Designing an antibody Fv against a T9SS C-terminal target domain

The most distinctive residue of this site was a glutamate, a charged side chain on a strand among largely nonpolar neighbours. It belonged to the target, a T9SS C-terminal target domain-containing protein from Mariniphaga sediminis.

Target sequence: MVFFSSASQKIQMRANDQDGTMAVSLFSPGGQLVRQNTLRSTGRNGLVDIFCTRGLSPGLYLVAIEMEKEIQCSKIVIFK

Starting antibody Fv: VH: EVQLVESGGGLVQPGGSLRLSCAASGYDYNVGAAHWVRQAPGKGLEWVGYNYPGLDISNYNEKFKGRFTISSDKSKNTAYLQMNSLRAEDTAVYYCSRQEILYNVFYWGQGTLVTVSS VL: DIQMTQSPSSLSASVGDRVTITCRASQASSNNRAWYQQKPGKAPKLLIYSTSKLHTGVPSRFSGSGSGTDFTLTISSLQPEDFATYYCQEVYNFRLTFGQGTKVEIK

Predicted structure:
Amino acid sequence: MVFFSSASQKIQMRANDQDGTMAVSLFSPGGQLVRQNTLRSTGRNGLVDIFCTRGLSPGLYLVAIEMEKEIQCSKIVIFK
Amino acid sequence: EVQLVESGGGLVQPGGSLRLSCAASGYDYNVGAAHWVRQAPGKGLEWVGYNYPGLDISNYNEKFKGRFTISSDKSKNTAYLQMNSLRAEDTAVYYCSRQEILYNVFYWGQGTLVTVSS
Amino acid sequence: DIQMTQSPSSLSASVGDRVTITCRASQASSNNRAWYQQKPGKAPKLLIYSTSKLHTGVPSRFSGSGSGTDFTLTISSLQPEDFATYYCQEVYNFRLTFGQGTKVEIK
Repeated sequence: MVFFSSASQKIQMRANDQDGTMAVSLFSPGGQLVRQNTLRSTGRNGLVDIFCTRGLSPGLYLVAIEMEKEIQCSKIVIFK
Repeated sequence: EVQLVESGGGLVQPGGSLRLSCAASGYDYNVGAAHWVRQAPGKGLEWVGYNYPGLDISNYNEKFKGRFTISSDKSKNTAYLQMNSLRAEDTAVYYCSRQEILYNVFYWGQGTLVTVSS
Repeated sequence: DIQMTQSPSSLSASVGDRVTITCRASQASSNNRAWYQQKPGKAPKLLIYSTSKLHTGVPSRFSGSGSGTDFTLTISSLQPEDFATYYCQEVYNFRLTFGQGTKVEIK
């Protein structure tokens, strides 16, 4: 599950059960890549910070999280 | 096994239009990006753009923006390259290529030839 | 925008020679670099990905290395089937950049 935390100004995910490398991408609604990162999931519970939202305008964004054979896509609203 | 098959190439007059297709199999089409790359006769490889089927997003080499449109149909596991206002300089073999994003391993089709000539 | 300068543009070599081809990026970059072999009329064939990882089925005489802006492909002992054109590639933010190519010819 992917969501925006206004308190910390971060996009976060709840850790999944799988250990592995993830490619995470943040797009504007117009389709421009805004942020990209590679993260390692350890399979531990808790929250993983995906992106810091400082310097990003409020509004709608598209998030893709890819593992080797899986993708999770989400729409996220960022606000201040 | 990842397989990519391009089709739709042929002879077209300057100013004309042509749509290329790339039929994909052997992987979940929502995972990874679909690229178009071209190679003019005797020349190097030139990136055209991509579609990211998971988010249905397309982006382009600025050189082609406005004349070329990249899209996909996830129900057919197929990427498209719509080419308009074609010029002789667009004569090339057009390849589709699948990017596995985690490790950036690229899989290629065999290409389809587009010839723009009077 | 990353620009790739590949050198040499061509070279002549004999079977058994050690061949080194270099790419230089305009900016220091990650490990998203690859090498391809292409023969006339064929699609590019992946040799090396992630800077130094050998793709499945590629002979061990091929190797890749590099850091910062410089990235190399080495063929330790050239074979008759290795006469081809070689391209470096980098991907950055889903955008692909290719070197100009190096034609390896028989001497």

Residues of the binder's heavy and light chains are marked HC and LC, and numbering is sequential along each chain, not by an antibody scheme. All structures and outcomes here were computed, not measured.

At the start, that glutamate, target Glu66, formed hydrogen bonds with HC Tyr52 and the backbone of HC Gly32. HC Tyr52, HC Leu55, HC Ile57 and LC Phe94 surrounded target Phe27. HC Val31 lay along target Lys69 to Ile71, and LC Asn93 rested against target Leu33. Each candidate was made from the working design, the best so far, and carried two changes, so neither could be judged alone.

Candidate 1 changed HC glycine 32 to serine and LC asparagine 93 to aspartate. Predicted affinity fell sharply, and the starting design was kept. The complex could not be modelled reliably, so the new contacts were unknown. Serine may have crowded the backbone approach to target Glu66, and aspartate may have put an unwelcome charge beside target Leu33.

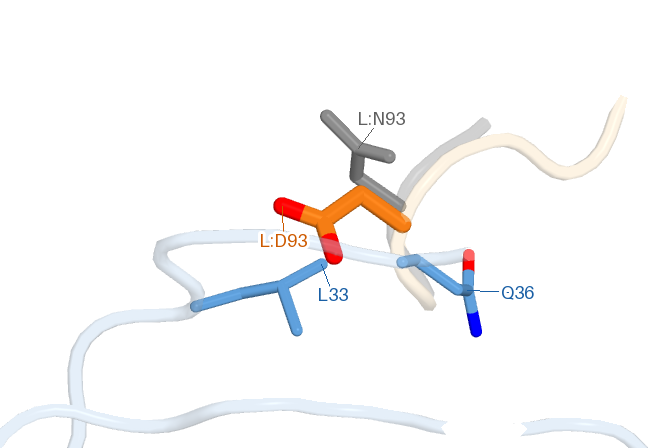
LC asparagine 93 to aspartate, laid onto the earlier pose, with the old side chain gray, the new one orange and target Leu33 and Gln36 blue. Dashes in these pictures mark polar contacts in a single prediction; a bond that most other predictions lack is treated as absent in the text.

Candidate 2 changed LC asparagine 93 to leucine and LC phenylalanine 94 to methionine. In predicted binding, this was an improvement, and it became the working design. Where asparagine had met only target Leu33, leucine extended to Val34 and Arg35. Methionine gave up target Phe27 but kept Leu33 and reached Gln36. Elsewhere, HC Val31 gained target Glu66 and HC Leu102 lost target Met67. Broader nonpolar cover around Leu33 was a plausible source of the gain.

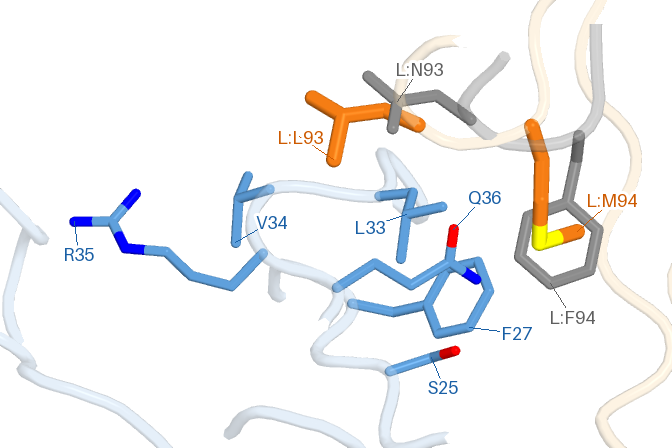
LC asparagine 93 to leucine and phenylalanine 94 to methionine, with target Phe27 and Leu33 to Gln36.

Candidate 3 changed HC aspartate 28 to glutamate and LC leucine 93 to valine. The computed effect was strongly unfavorable, and the working design stood. Glutamate, like aspartate, only grazed target Lys69. The shorter valine kept target Leu33 but lost Val34 and Arg35, suggesting that reach mattered at LC 93.

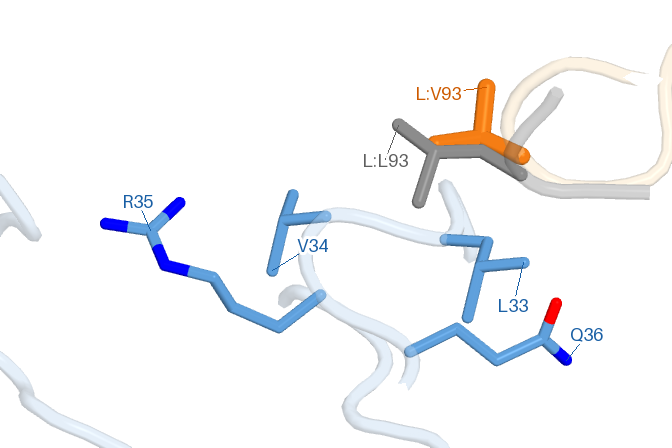
LC leucine 93 to valine, with target Leu33, Val34, Arg35 and Gln36.

Candidate 4 changed HC glycine 32 to asparagine and HC tyrosine 103 to threonine. In silico, the pair lowered affinity greatly and was dropped. Neither new residue held a lasting contact. Tyrosine had only brushed target Thr21, but glycine had supplied a backbone hydrogen bond to target Glu66. Neighbouring HC Val31 also lost target Glu66, Lys69 and Glu70, although HC Leu102 regained target Met67. A side chain at HC 32 may have displaced this part of the loop.

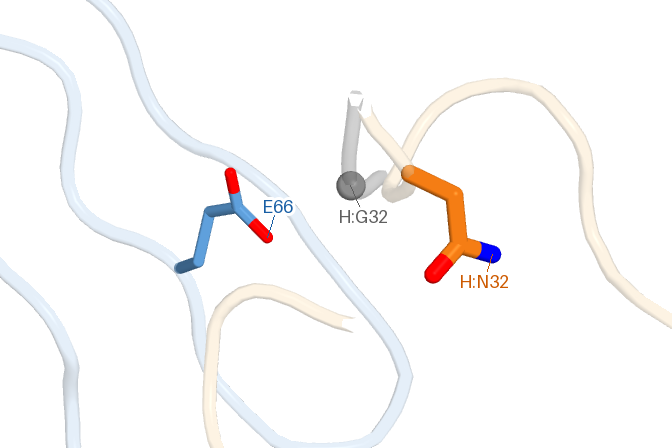
HC glycine 32 to asparagine, with target Glu66.

Candidate 5 changed HC asparagine 59 to serine and LC leucine 93 to tyrosine. It was predicted to engage the target far less tightly than the working design and was set aside. Asparagine had formed hydrogen bonds with target Gln32 and the backbone of target Gly31; serine, probably too short, made no stable contact. Tyrosine kept target Leu33 and Val34 but missed Arg35. Renewed contact between HC Leu102 and target Met67 did not compensate.

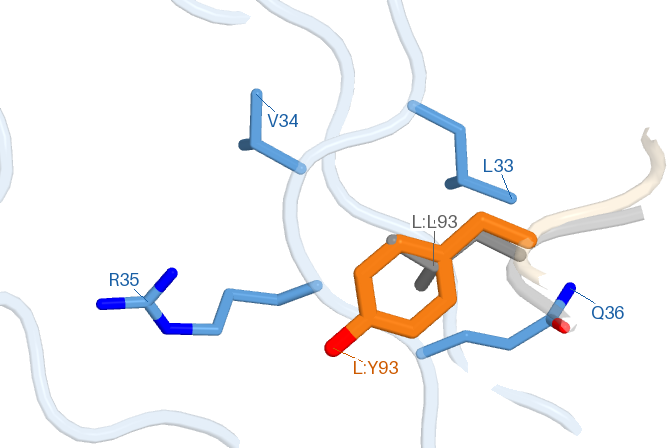
LC leucine 93 to tyrosine, with target Leu33, Val34, Arg35 and Gln36.

Candidate 6 changed HC aspartate 28 to glutamine and HC tyrosine 52 to isoleucine. The changes pushed predicted binding steeply downward and were discarded. No trustworthy pose emerged, so only the old contacts offered a clue. Aspartate had scarcely met target Lys69, whereas tyrosine had lain against target Phe27, Ala64, Glu66 and Ile71 while hydrogen bonding to Glu66. Isoleucine, with neither ring nor hydroxyl, seemed the likelier cause.

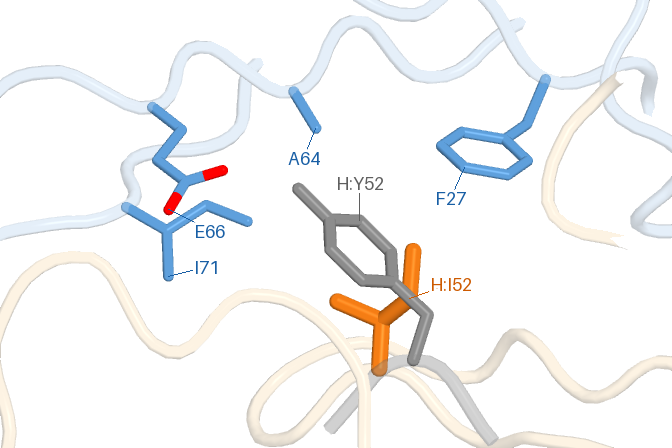
HC tyrosine 52 to isoleucine, with target Phe27, Ala64, Glu66 and Ile71.

Candidate 7 changed HC isoleucine 57 to glutamate and LC methionine 94 to leucine. Modelled affinity was greatly reduced, and neither change was kept. Glutamate stayed against target Phe27 but lost Gly31, and nearby HC Asn59 lost its hydrogen bond to target Gln32. Leucine retained target Leu33 but not Gln36. Burying a carboxylate against an aromatic ring costs it hydration, which may have contributed.

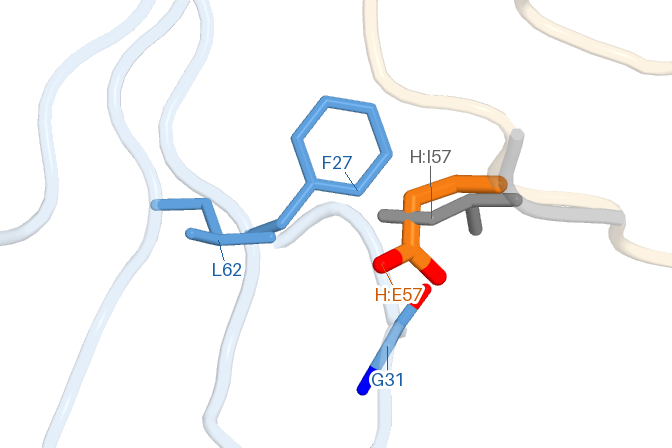
HC isoleucine 57 to glutamate, with target Phe27, Gly31 and Leu62.

Candidate 8 changed HC aspartate 28 to asparagine and HC isoleucine 101 to leucine. For predicted binding, this was a step forward, and it became the working design. Aspartate had only skimmed target Lys69, but asparagine formed a hydrogen bond to its backbone. An amide can donate to a backbone carbonyl, which a carboxylate cannot. Isoleucine had by then been only loosely touching target Ala23, Gln36 and Glu66, while leucine, branching farther from the backbone, settled against Glu66. Either change, or both, could have helped.

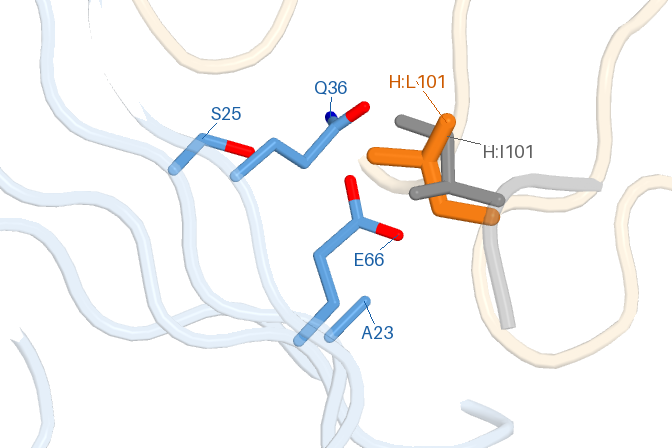
HC isoleucine 101 to leucine, with target Ala23, Ser25, Gln36 and Glu66.

Candidate 9 changed HC glycine 32 to alanine and LC methionine 94 to leucine. The modelled effect was highly unfavorable, and the working design stayed. Leucine touched target Leu33, by now methionine's only firm partner too. Alanine, however, lost the backbone hydrogen bond to target Glu66, and HC Val31 lost target Glu70. Together with the serine and asparagine candidates, this suggested that HC 32 had no room for even a methyl group.

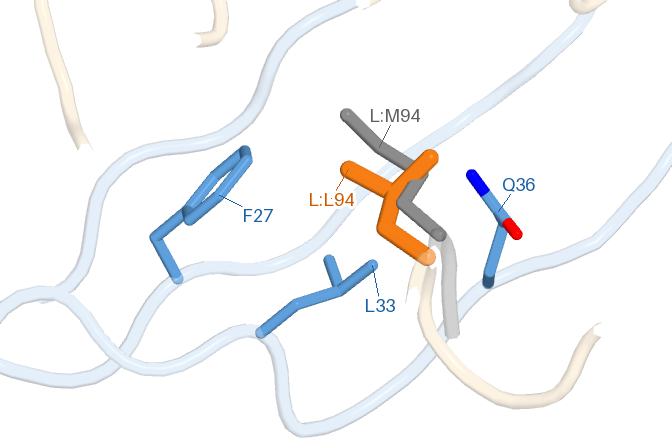
LC methionine 94 to leucine, with target Phe27, Leu33 and Gln36.

Candidate 10 changed HC asparagine 28 to glutamate and LC methionine 94 to serine. By calculation, the pair cut affinity sharply and was not retained. Glutamate lost the bond to the target Lys69 backbone. Serine traded target Leu33 for hydrogen bonds with Gln36, which LC Leu93 also reached. Meanwhile HC Tyr52 lost target Ala64 and Glu66, hydrogen bond included. New polar contacts at the edge apparently could not repay those losses.

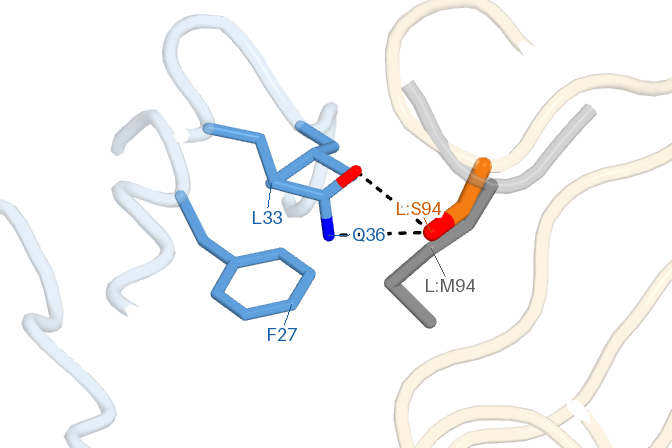
LC methionine 94 to serine, with target Phe27, Leu33 and Gln36.

Candidate 11 changed HC valine 31 to asparagine and LC methionine 94 to aspartate. It was expected to bind much less tightly than the working design, which remained. Its pose was too uncertain to read. Valine had rested against target Glu70 and Ile71, and methionine against target Leu33, so replacing both with polar groups plausibly removed nonpolar support in two places.

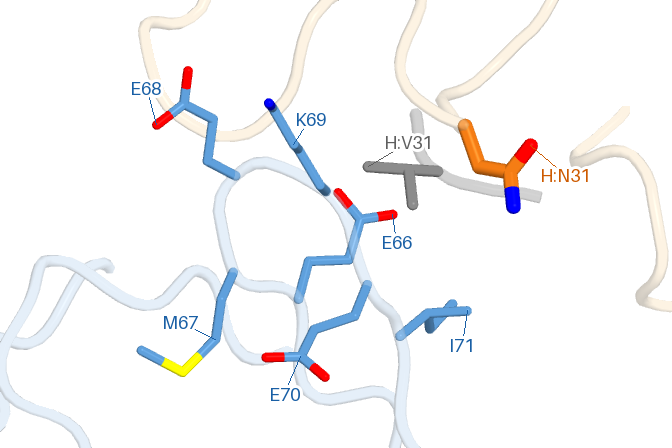
HC valine 31 to asparagine, laid onto the earlier pose, with target Glu66 to Ile71.

Candidate 12 changed HC asparagine 30 to tyrosine and HC leucine 101 to valine. This moved computed binding downward, and the candidate was dropped. Asparagine had lightly touched target Glu66 and Ile71, and tyrosine brushed only Ile71. Valine still met Glu66, as leucine had. These small differences did not clearly explain the loss.

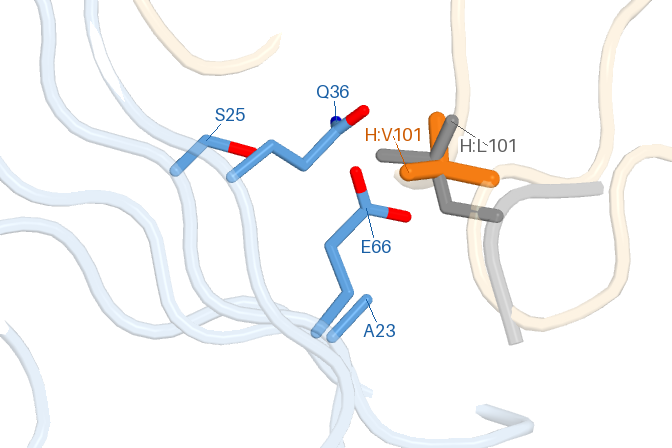
HC leucine 101 to valine, with target Ala23, Ser25, Gln36 and Glu66.

Candidate 13 changed HC asparagine 28 to tyrosine and HC tyrosine 50 to tryptophan. Predicted affinity dropped a long way, leaving the working design in place. Tryptophan pressed against target Phe27, where the old tyrosine had only skirted Phe27 and Leu33. But HC Tyr28 lost the bond to the target Lys69 backbone, and HC Leu102 lost target Glu68. The larger ring seemingly did not offset the looser hold on that target loop.

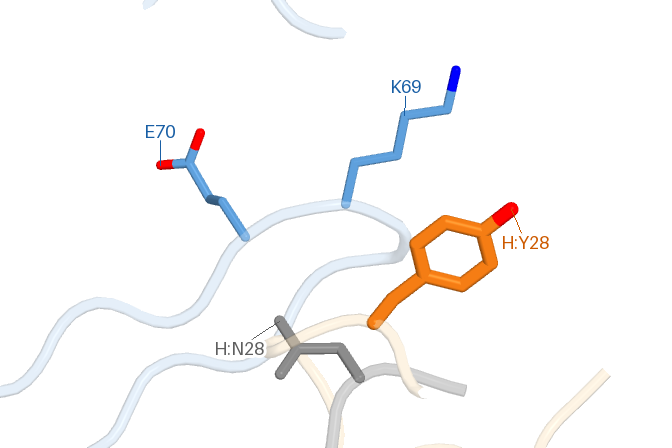
HC asparagine 28 to tyrosine, with target Lys69 and Glu70.

Candidate 14 changed HC glycine 54 to threonine and HC tyrosine 103 to aspartate. In modelled binding, it was a long step backward and was discarded. Threonine, like glycine, only grazed target Ile71 and Cys73, adding a faint touch on Glu66, and aspartate lost tyrosine's light contact with target Thr21. Although LC Met94 gained target Phe27, HC Asn28, Val31 and Tyr52 lost target Lys69, Glu70 and Ile71, respectively. Changes at marginal positions had apparently shifted the heavy chain's fit.

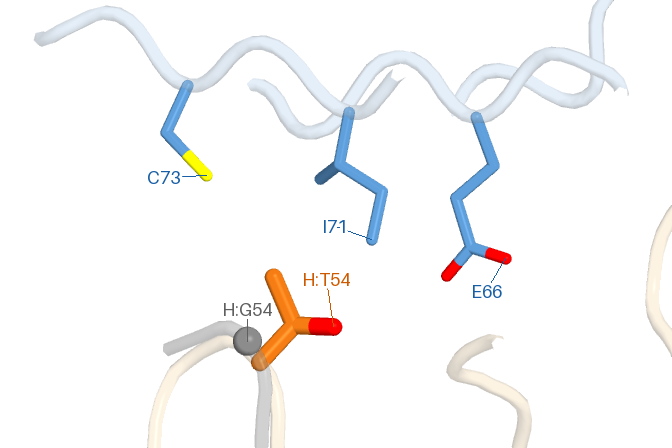
HC glycine 54 to threonine, with target Glu66, Ile71 and Cys73.

Candidate 15 changed HC asparagine 28 to aspartate and LC methionine 94 to phenylalanine, restoring two starting residues. The predicted effect was unfavorable, and the working design was kept. Phenylalanine added target Phe27 and Gln36 to Leu33, but aspartate lost the backbone bond to target Lys69, and HC Val31 lost target Ile71. This again pointed to the value of asparagine at HC 28, while leaving methionine's advantage at LC 94 unsettled.

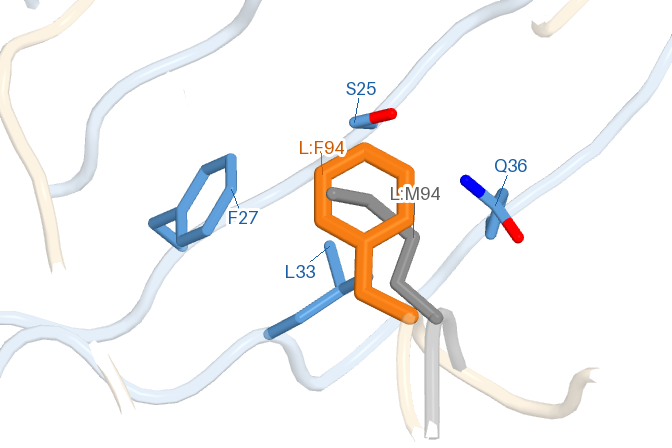
LC methionine 94 to phenylalanine, with target Ser25, Phe27, Leu33 and Gln36.

Candidate 16 changed HC asparagine 59 to leucine and LC leucine 93 to isoleucine. In silico, the pair weakened binding greatly and was set aside. Leucine at HC 59, similar in size to asparagine but lacking its amide, lost the hydrogen bonds to target Gly31 and Gln32. Isoleucine, like valine earlier, reached target Leu33 but not Val34 or Arg35, suggesting that branching near the backbone suited LC 93 poorly.

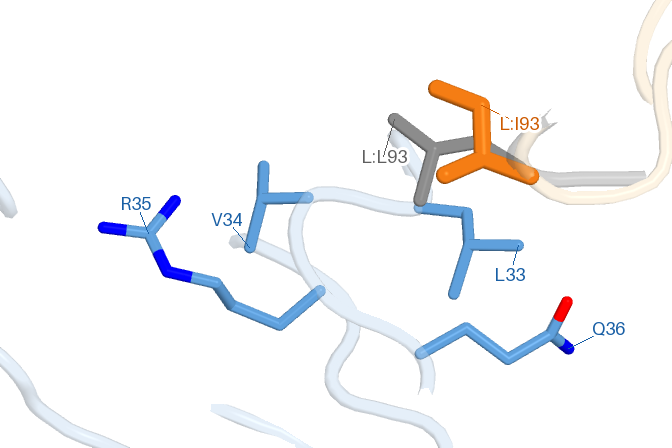
LC leucine 93 to isoleucine, with target Leu33, Val34, Arg35 and Gln36.

The best design overall was candidate 8, carrying HC Asn28, HC Leu101, LC Leu93 and LC Met94. Its interface was modelled with confidence, and it was predicted to bind far better than the starting design.

Final sequence: VH: EVQLVESGGGLVQPGGSLRLSCAASGYNYNVGAAHWVRQAPGKGLEWVGYNYPGLDISNYNEKFKGRFTISSDKSKNTAYLQMNSLRAEDTAVYYCSRQELLYNVFYWGQGTLVTVSS VL: DIQMTQSPSSLSASVGDRVTITCRASQASSNNRAWYQQKPGKAPKLLIYSTSKLHTGVPSRFSGSGSGTDFTLTISSLQPEDFATYYCQEVYLMRLTFGQGTKVEIK

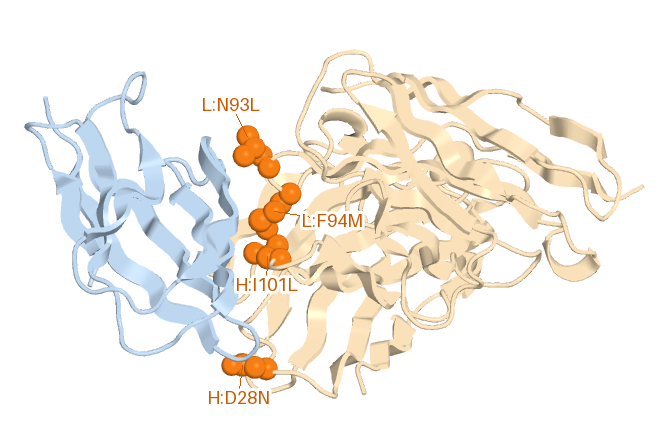
The final complex, with the target pale blue, the binder pale orange and side chains differing from the start as orange spheres.

The predictions favored a binder that met target Glu66 with glycine at HC 32, tyrosine at HC 52 and leucine at HC 101. They favored nonpolar side chains on the surrounding surface: HC Leu55 and Ile57 at target Phe27, HC Val31 at target Glu70 and Ile71, and LC Leu93 and Met94 at target Leu33, with that leucine extending to Val34 and Arg35. HC Leu102 covered target Thr21 to Ala23 and Glu68, though neither it nor HC Leu55 was varied. At the target's loops, asparagines were preferred, HC 28 for the Lys69 backbone and HC 59 for Gly31 and Gln32. With the caution that every change came paired, the predictions argued against any side chain at HC 32, losing the HC 52 ring or either amide, valine or isoleucine at LC 93, and negative charge beside target Phe27 or Leu33.